An acidic helix beside a short strand poses a mixed chemical problem: a binder must compensate the carboxylates it buries while also accommodating nonpolar side chains and exposed backbone. The site belongs to a bacterial DUF4160 domain-containing protein, and the binder is an antibody Fv. All structures and binding outcomes here are computed with a model, not measured.

Target sequence: MPTLFRAGPYRFFCYAGDRDEPPHVHVERDDNEIKFWLKPIRLQKNKGFNTIEINRIQKLVEENQRQLLEAWNDFFDIGDT

Starting Fv: VH: EVQLVESGGGLVQPGGSLRLSCAASGFTISNDRIHWVRQAPGKGLEWVAYIRPGGGTTSYADSVKGRFTISADTSKNTAYLQMNSLRAEDTAVYYCARKPTGDSVETPGFYIIYMDYWGQGTLVTVSS VL: DIQMTQSPSSLSASVGDRVTITCRASQSISFSLAWYQQKPGKAPKLLIYSADILQSGVPSRFSGSRSGTDFTLTISSLQPEDFATYYCQQHRNGRYTFGQGTKVEIK

Computed backbone of the complex, before any changes:
């Protein structure tokens, strides 16, 4: 699965099978994984992250939303959202 | 040290065929898009085609669709452009270029959306 | 296909000048635009991607911006090595389109 962005211990990535879903990003650290929608930014699913980390990751998603959306659209050959 | 080397250009008559090669080194083409872009003498850049070798995805400009076929041999780390039914307006320098998918070891944690490395080009001349 | 209208087609400038080149997309492409520099006899070189992100190793005098479907490349203080032809390039639906180019010449 392509890495879209890395910030500190967090890896931001997507799954090739998610083409038909609304734009989103998966974020992992160790055995933990979280999913955020990108339009608008909203937590979808959390596996193992605590509230402090959720807030930190959400801020990183907010700060990098444009680049993450562009990477999603490019990976799936989407010219417009 | 990412490198792309084009070969196979030359002089060909209208209606003829030619096969270009793009040999890649310093990265594995199966994870990236490989593009062909051409430039007629004294003119601007024109995108021709791309392939994503790992998935077999291809795309073509309208000006070459039905006449050109892009392919790849991942075991040789090489992409190809088969050009058939050549016309005078196909005369150009043909570049190959890489568009990474973000899985490259060289750029961990960063997705590069556009063509970051280009070859030196190979000249195709279509003339009687 | 999306049309990219690049202007001017050429310009003359002196070392130290501020240079502005524009591209207009015929429809929305969001931030999916790159700028390339090409010197005679050489392959193009990526300068800016995602409309305003500077490629690694590119001098900070280069910058990009977007206003709707209008995109701008700016060179804040032109240097001798910046005399070249500049192209914008967009991506939509797995298809790519270049602008026709802007030749930057020494005055």
């Amino acid at each position: 699965m392509p890495t879209l962005f890395r910030a500190g211990p967090y890896r931001f990535f997507c799954y090739a099978g998610d083409r038909d879903e609304p734009p989103h990003v998966h974020v992992e650290r160790d055995d933990n994984e979280i999913k955020f929608w990108l339009k608008p930014i909203r937590l979808q699913k959390n596996k193992g992250f605590n509230t402090i980390e959720i807030n930190r990751i959400q801020k990183l998603v907010e700060e990098n939303q444009r680049q993450l959306l562009e990477a999603w659209n490019d990976f799936f050959d989407i010219g417009d959202t | 040290e990412v490198q792309l080397v084009e070969s196979g250009g030359g002089l060909v008559q209208p209606g003829g065929s030619l096969r270009l090669s793009c040999a890649a080194s310093g990265f594995t083409i199966s994870n990236d898009r490989i593009h062909w872009v051409r430039q007629a003498p004294g003119k601007g850049l024109e995108w021709v085609a791309y392939i994503r070798p790992g998935g077999g995805t291809t795309s073509y400009a309208d000006s070459v669709k039905g006449r050109f076929t892009i392919s790849a041999d991942t075991s040789k780390n090489t992409a190809y452009l088969q050009m058939n039914s050549l016309r005078a307006e196909d005369t150009a320098v043909y570049y190959c270029a890489r568009k990474p998918t973000g899985d490259s070891v060289e750029t961990p944690g960063f997705y590069i959306i556009y063509m970051d490395y280009w070859g030196q080009g190979t000249l195709v001349t279509v003339s009687s | 296909d999306i049309q990219m209208t690049q202007s001017p087609s050429s310009l003359s400038a002196s070392v130290g000048d501020r240079v502005t080149i524009t591209c207009r997309a015929s429809q929305s492409i969001s931030f999916s635009l790159a700028w390339y520099q090409q010197k005679p006899g050489k392959a193009p070189k990526l300068l800016i991607y995602s409309a305003d992100i500077l490629q690694s190793g590119v001098p900070s005098r280069f910058s990009g911006s977007r206003s709707g479907t209008d995109f701008t490349l700016t060179i804040s203080s032109l240097q001798p090595e910046d005399f070249a032809t500049y192209y914008c390039q967009q991506h939509r639906n797995g298809r790519y389109t270049f602008g026709q180019g802007t030749k930057v010449e020494i005055k």

Heavy- and light-chain residues carry the prefixes H: and L:, with sequential numbering along each chain; target residues have no prefix. Each round makes several replacements in the template, the best design so far, and is compared with it.

## Round 1

The starting Fv receives H:G102T, L:S28R and L:R92T. H:G102 grazes T3 and L:S28 grazes D80, while L:R92, in CDR-L3, packs against G79 and forms a salt bridge with D80.

Predicted binding is essentially unchanged, and the template stays. L:T92 keeps the G79 contact without the bridge, L:R28 only brushes D80, H:T102 finds no steady partner, and L:H91 loses its packing on D74. The D80 bridge may therefore be dispensable.

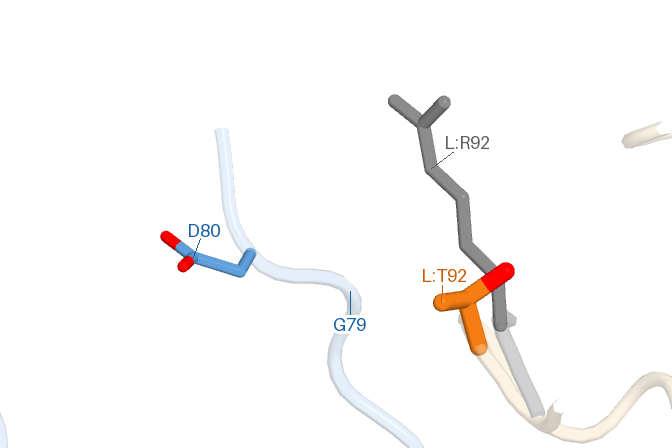
L:R92T near G79 and D80, with the old side chain gray, the new one orange and target residues blue. In every panel, a dashed line is a polar contact in that particular model; the text counts only contacts that most of the models share.

## Round 2

H:F110L and H:Y111D alter CDR-H3, alongside L:S50N. H:F110 rests on Q67, and L:S50 hydrogen-bonds to E70. H:Y111 pairs backbones with L4, packs against L4, A71 and D74, and hydrogen-bonds to D74.

The result is a predicted loss, with no reliable pose. Aspartate plausibly removes the ring's packing and repels D74, although the other replacements may contribute.

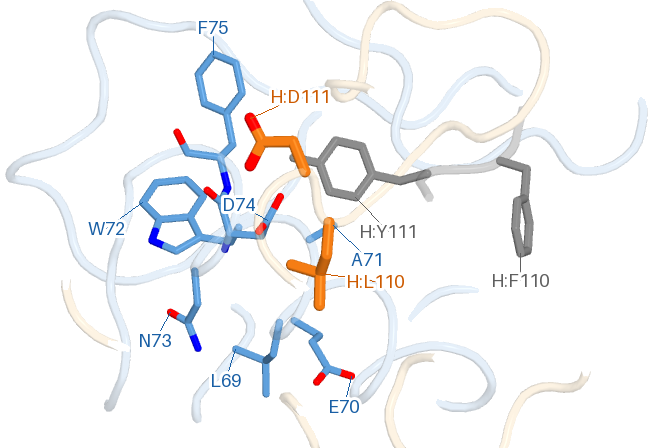
H:Y111D and H:F110L near E70, A71, D74 and F75, overlaid on the template pose.

## Round 3

H:Y111T changes the same tyrosine, which spans strand and helix, and L:G94L changes a glycine that skims D77.

A predicted loss follows, and the binder's placement is uncertain. Threonine has a hydroxyl but is probably too short to bridge L4 and D74; leucine could also strain CDR-L3.

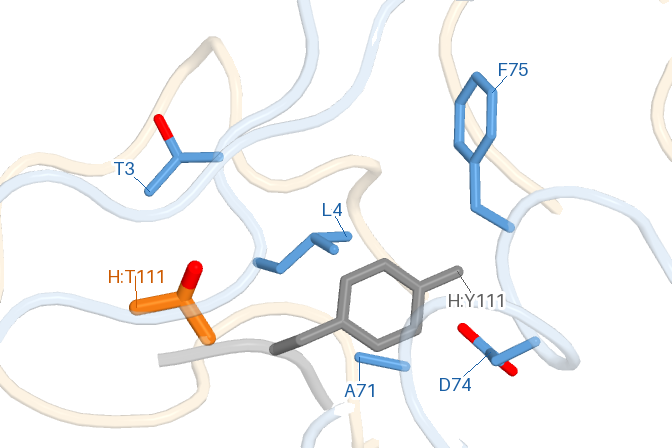
H:Y111T among L4, A71, D74 and F75.

## Round 4

H:T101H and H:I113Y both lie in CDR-H3. H:T101 has marginal contact with P2, and H:I113 packs against the helix at E70 and D74.

The pair gives a predicted loss and no dependable pose. Tyrosine may be too large for the space against the helix.

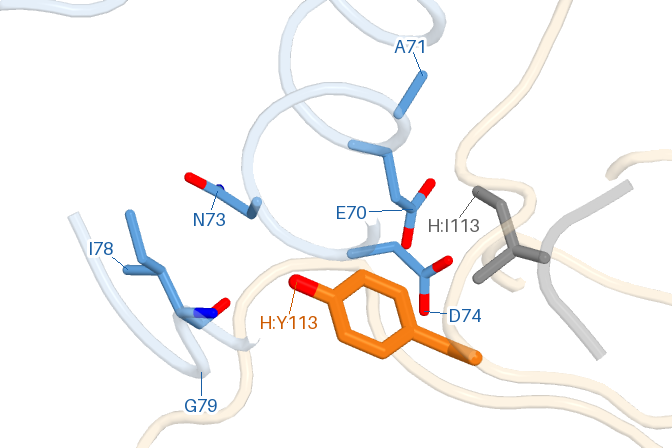
H:I113Y beside E70, A71 and D74, overlaid on the template pose.

## Round 5

L:F31Y replaces a CDR-L1 ring lying on R66, and L:H91R a CDR-L3 histidine lying on D74.

This brings a predicted gain and becomes the template. L:Y31 still packs on R66. L:R91 retains the D74 packing and adds a salt bridge to it, plus a hydrogen bond to the I78 backbone. Elsewhere, H:R33 now packs on D74 and L:S30 on D80, while L:R92 leaves G79. Arginine is the likelier contributor, since it joins H:R33 and H:K99 in compensating the charge of D74.

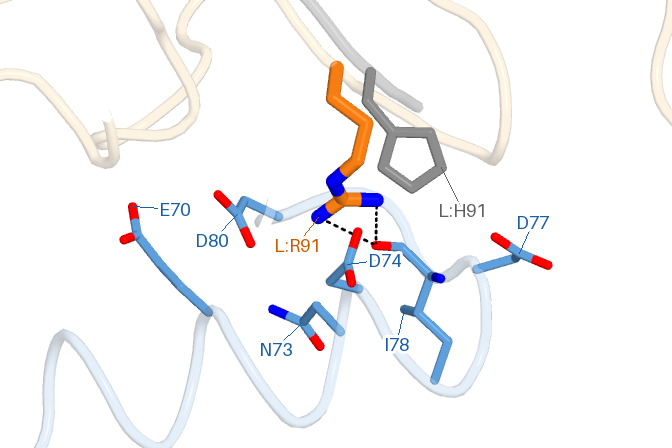
L:H91R near D74, D77 and I78.

## Round 6

The replacements are H:D103E, L:S30V and L:N93R. In the template, H:D103 hydrogen-bonds to T3 and pairs with R11, L:S30 packs on D80, and L:N93 hydrogen-bonds to the G79 backbone.

The model returns a predicted loss. H:E103 packs on T3 and R6 and moves its salt bridge to R6; L:V30 keeps D80, but L:R93 makes only glancing contacts. H:F110 leaves F5 and Q67, and H:Y111 gives up its L4 backbone bond while gaining contacts with F75. The longer acid may pull CDR-H3 out of position.

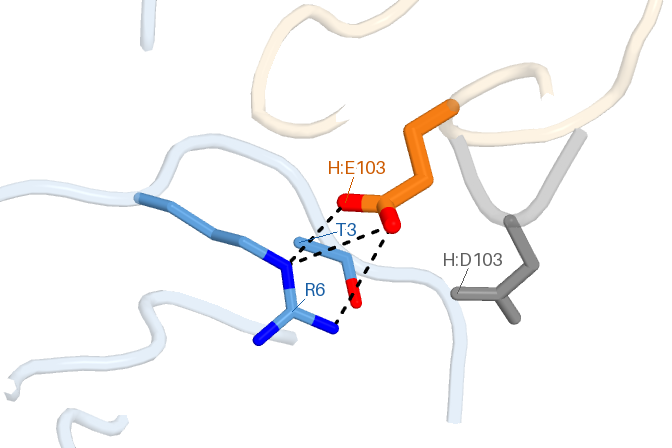
H:D103E with T3 and R6, the earlier binder overlaid on the new pose.

## Round 7

L:I53Y changes a CDR-L2 residue packed against Q67. L:R91S changes the arginine that engages D74 and the I78 backbone.

The predicted loss is large, and no pose is well defined. Serine offers neither arginine's reach nor its charge, a likely cause, though crowding by L:Y53 cannot be excluded.

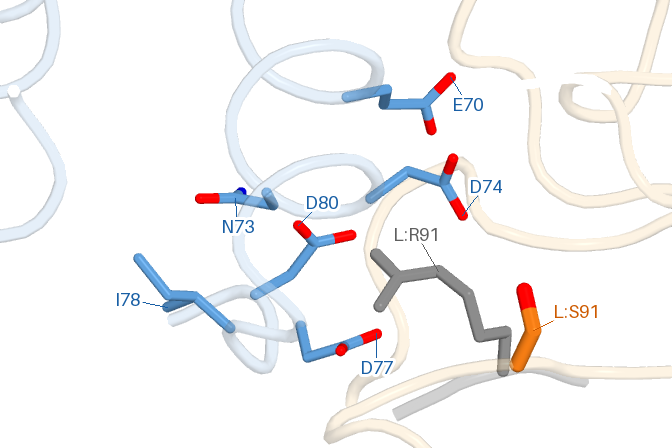
L:R91S near D74 and I78, overlaid on the template pose.

## Round 8

H:K99N and L:R91I replace two salt-bridge partners of D74, while H:F110Y adds a hydroxyl to the ring packed on F5 and Q67.

A large predicted loss results, without a trustworthy pose. Removing two positive charges probably leaves D74 poorly compensated; the hydroxyl's effect cannot be separated out.

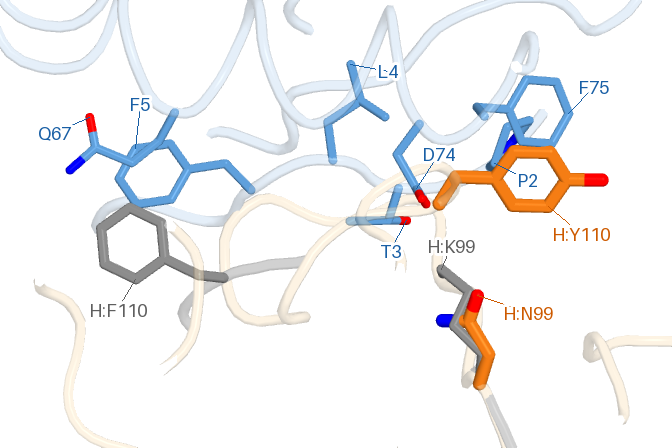
H:F110Y and H:K99N near F5, Q67 and D74, overlaid on the template pose.

## Round 9

H:G102Y, H:F110Q and L:S50N are combined. H:G102 grazes T3, H:F110 covers F5 and Q67, and L:S50 hydrogen-bonds to E70 and the R66 backbone.

The variant shows a predicted loss and cannot be placed with confidence. Glutamine may substitute poorly for a flat, nonpolar ring, but H:G102Y and L:S50N are equally possible causes.

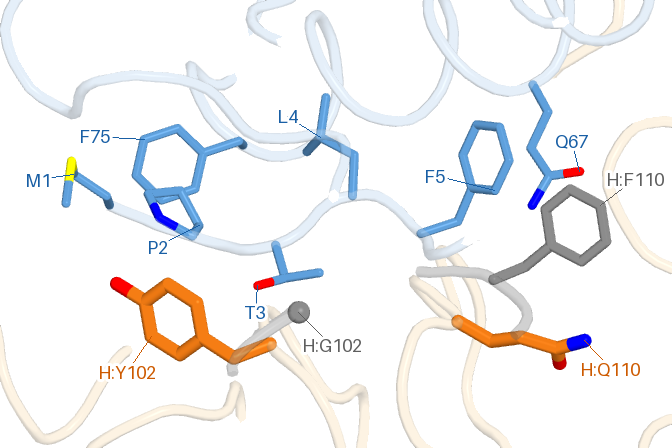
H:F110Q and H:G102Y near T3, F5 and Q67.

## Round 10

H:Y50G removes a CDR-H2 side chain hydrogen-bonded to D77, and H:G102Y again enlarges the glycine beside T3.

The outcome is a predicted loss. H:G50 has no stable contact, and H:Y102 merely brushes P2 and T3. H:V105 gains a backbone hydrogen bond to R6, but H:R33 loses its D74 packing and H:Y111 its L4 backbone bond. Deleting the tyrosine may loosen the interface, with the new ring giving little in return.

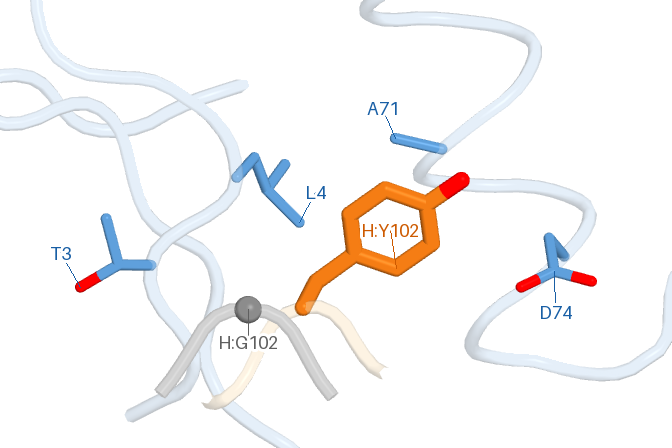
H:G102Y near T3 and L4.

## Round 11

L:S32Y and L:D52F introduce aromatic rings. L:S32 hydrogen-bonds to D80 and, through backbone, to E70; L:D52 forms a salt bridge with R66.

Together they produce a large predicted loss, with the pose unresolved. Bulky rings probably fit badly in this polar region, and phenylalanine cannot balance the charge of R66.

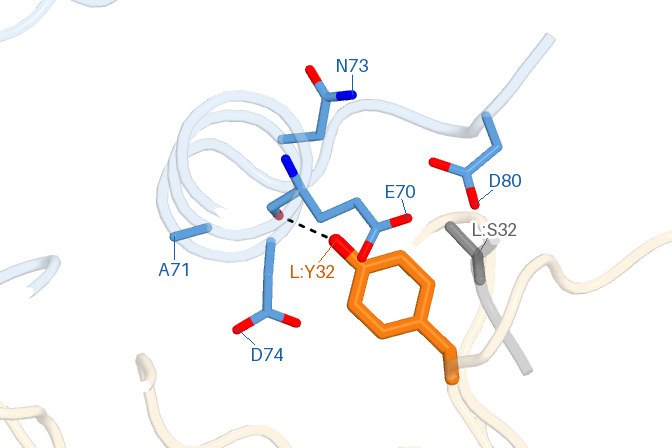
L:S32Y near E70, D74 and D80.

## Round 12

This round makes H:S104V, H:I113L and L:Y31E. H:S104 has no steady partner, H:I113 lies on E70 and D74, and L:Y31 lies on R66.

A predicted gain makes this the template. H:V104 packs on T3 and R6 and adds a backbone hydrogen bond to R6. L:E31 keeps the R66 packing and adds a salt bridge, while H:L113 retains isoleucine's contacts. H:T107 reaches A7 and G8 and H:Y111 bonds to the F75 backbone, although L:N93 releases G79. Better strand coverage and charge pairing are both plausible explanations.

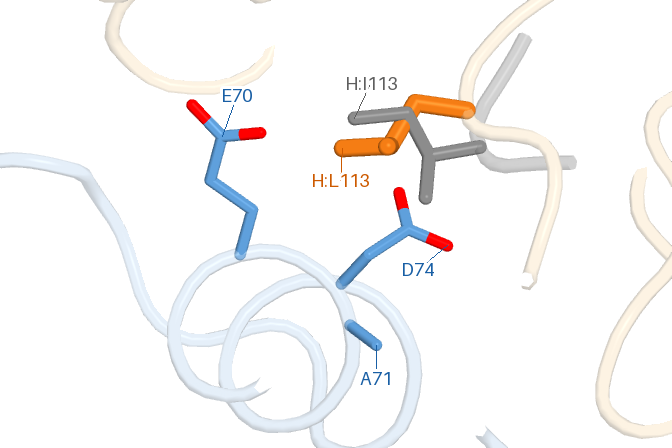
H:I113L against E70, A71 and D74.

## Round 13

H:L113I restores isoleucine against E70 and D74. It is accompanied by L:S30D, at a serine now hydrogen-bonded to E70, and L:R91M, at the arginine paired with D74.

There is a large predicted loss and no reliable pose. Isoleucine served in earlier templates, so charge is the stronger suspect: methionine cannot form the bridge, and aspartate would repel E70.

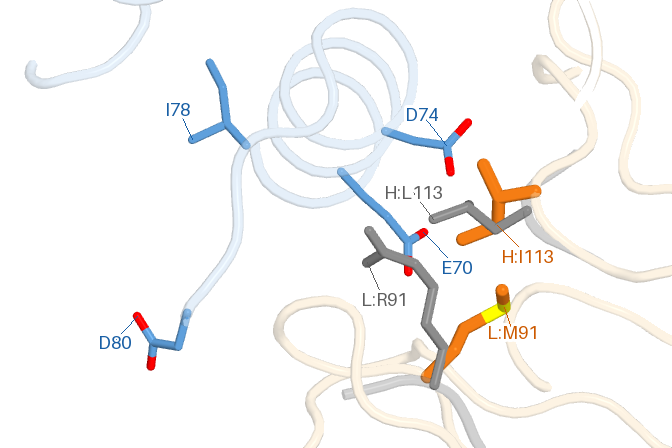
H:L113I and L:R91M near E70, D74 and I78.

## Round 14

H:V105I extends a residue in slight contact with R6, and H:L113Y replaces the leucine on E70 and D74.

The model gives a large predicted loss and an uncertain placement. As in round 4, tyrosine at H:113 may crowd the helix, though neither round tests it alone.

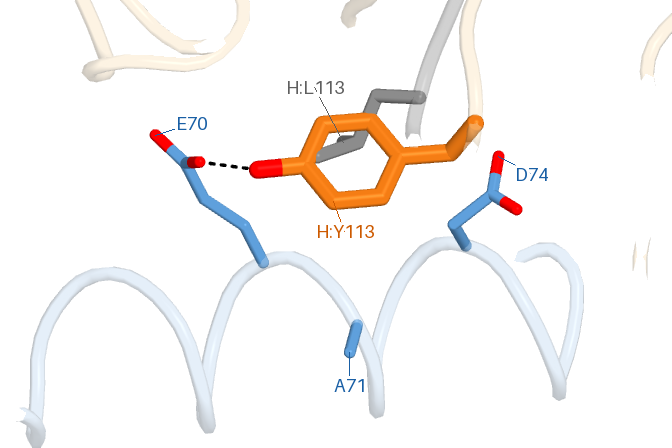
H:L113Y beside E70, A71 and D74.

## Round 15

H:Y50V, H:T101L and H:L113V are introduced. In this template, H:Y50 only skims D77, H:T101 packs on F75, and H:L113 covers E70 and D74.

The combination incurs a large predicted loss, leaving no dependable pose. The smaller valines may leave gaps, but the cause cannot be assigned to one position.

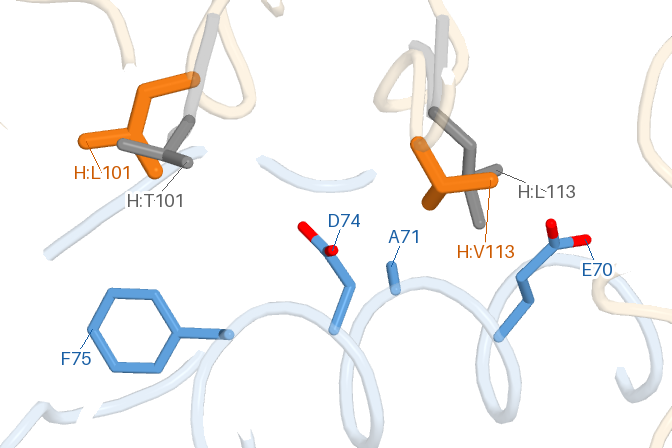
H:L113V and H:T101L near E70, D74 and F75.

## Round 16

H:D103H, H:Y111M and L:S32F are tested together. H:D103 now lacks a steady contact and L:S32 grazes E70, whereas H:Y111 packs on L4, A71, D74 and F75 and hydrogen-bonds to all but A71.

Again the predicted loss is large and the pose unresolved. Methionine lacks tyrosine's ring and hydroxyl, and phenylalanine at L:32 may crowd the helix.

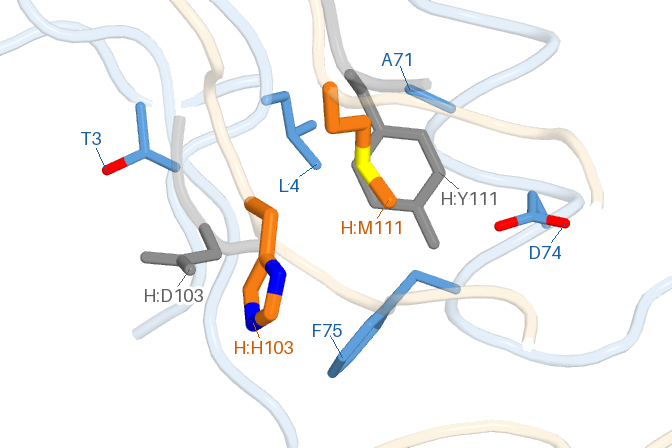
H:Y111M and H:D103H near T3, L4, D74 and F75.

## Round 17

H:G109S replaces a glycine whose backbone pairs with that of R6. L:S32I and L:R92E replace residues lightly touching E70 and D80, respectively.

These yield a large predicted loss, with no well-defined pose. Serine may disturb the backbone pairing, isoleucine adds bulk near E70, and glutamate puts like charge beside D80; any could be responsible.

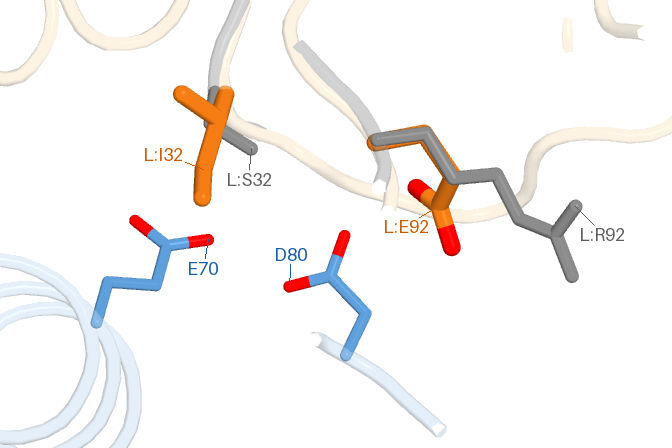
L:S32I and L:R92E near E70 and D80, overlaid on the template pose.

## Round 18

H:T101I changes the threonine packed on F75, H:P108T a proline grazing R6, and L:N93G an asparagine now hydrogen-bonded to the D80 backbone.

The variant achieves a predicted gain and is kept. H:I101 stays on F75, while H:T108 brushes F5 and R6, and L:G93 brushes G79 and D80. H:V104 loses its backbone bond to R6, and H:T107 leaves A7 and G8. The contacts do not explain the gain; isoleucine's nonpolar surface may suit F75, or the loops may adjust more freely.

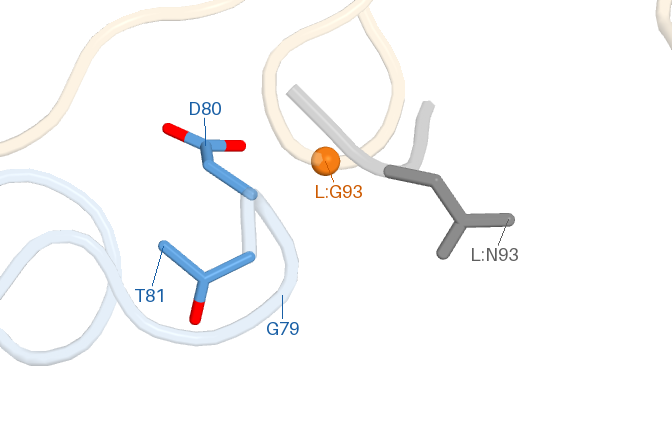
L:N93G near G79, D80 and T81.

## The resulting design

The best design is that of round 18, with a large predicted gain over the start and a confidently modelled interface. It carries H:T101I, H:S104V, H:P108T, H:I113L, L:F31E, L:H91R and L:N93G.

Final Fv: VH: EVQLVESGGGLVQPGGSLRLSCAASGFTISNDRIHWVRQAPGKGLEWVAYIRPGGGTTSYADSVKGRFTISADTSKNTAYLQMNSLRAEDTAVYYCARKPIGDVVETTGFYILYMDYWGQGTLVTVSS VL: DIQMTQSPSSLSASVGDRVTITCRASQSISESLAWYQQKPGKAPKLLIYSADILQSGVPSRFSGSRSGTDFTLTISSLQPEDFATYYCQQRRGGRYTFGQGTKVEIK

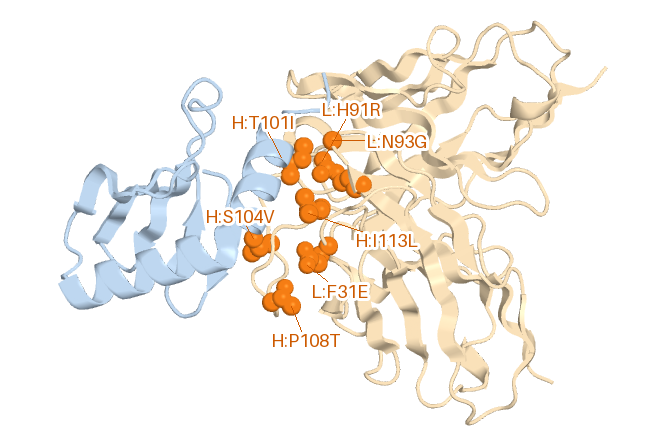
The final complex, with the target pale blue, the binder pale orange and side chains that differ from the start as orange spheres.

## What the predictions favor

No replacement is tested alone, so these preferences are inferences. The predictions favor positive charge around D74, supplied by H:R33, H:K99 and L:R91, with H:R33 and H:R52 also pairing with D77. Every variant that makes L:R91 neutral shows a large predicted loss.

Between helix and strand, they favor tyrosine at H:111, packing on L4, A71 and D74 and hydrogen-bonding to D74. Nonpolar side chains surround it: H:F110 on F5 and Q67, H:V104 on T3, F5 and R6, H:I101 on F75, and leucine or isoleucine at H:113 on E70 and D74. Glycines H:G102 and H:G109 pair their backbones with T3 and R6, and the small, polar L:S32 hydrogen-bonds to E70. Side-chain bonds from L:92 and L:93 to the G79–D80 loop appear dispensable.

The predictions disfavor new acids facing E70, D74 or D80, bulky residues at L:32, tyrosine at H:102 or H:113, and giving up the rings of H:F110 and H:Y111.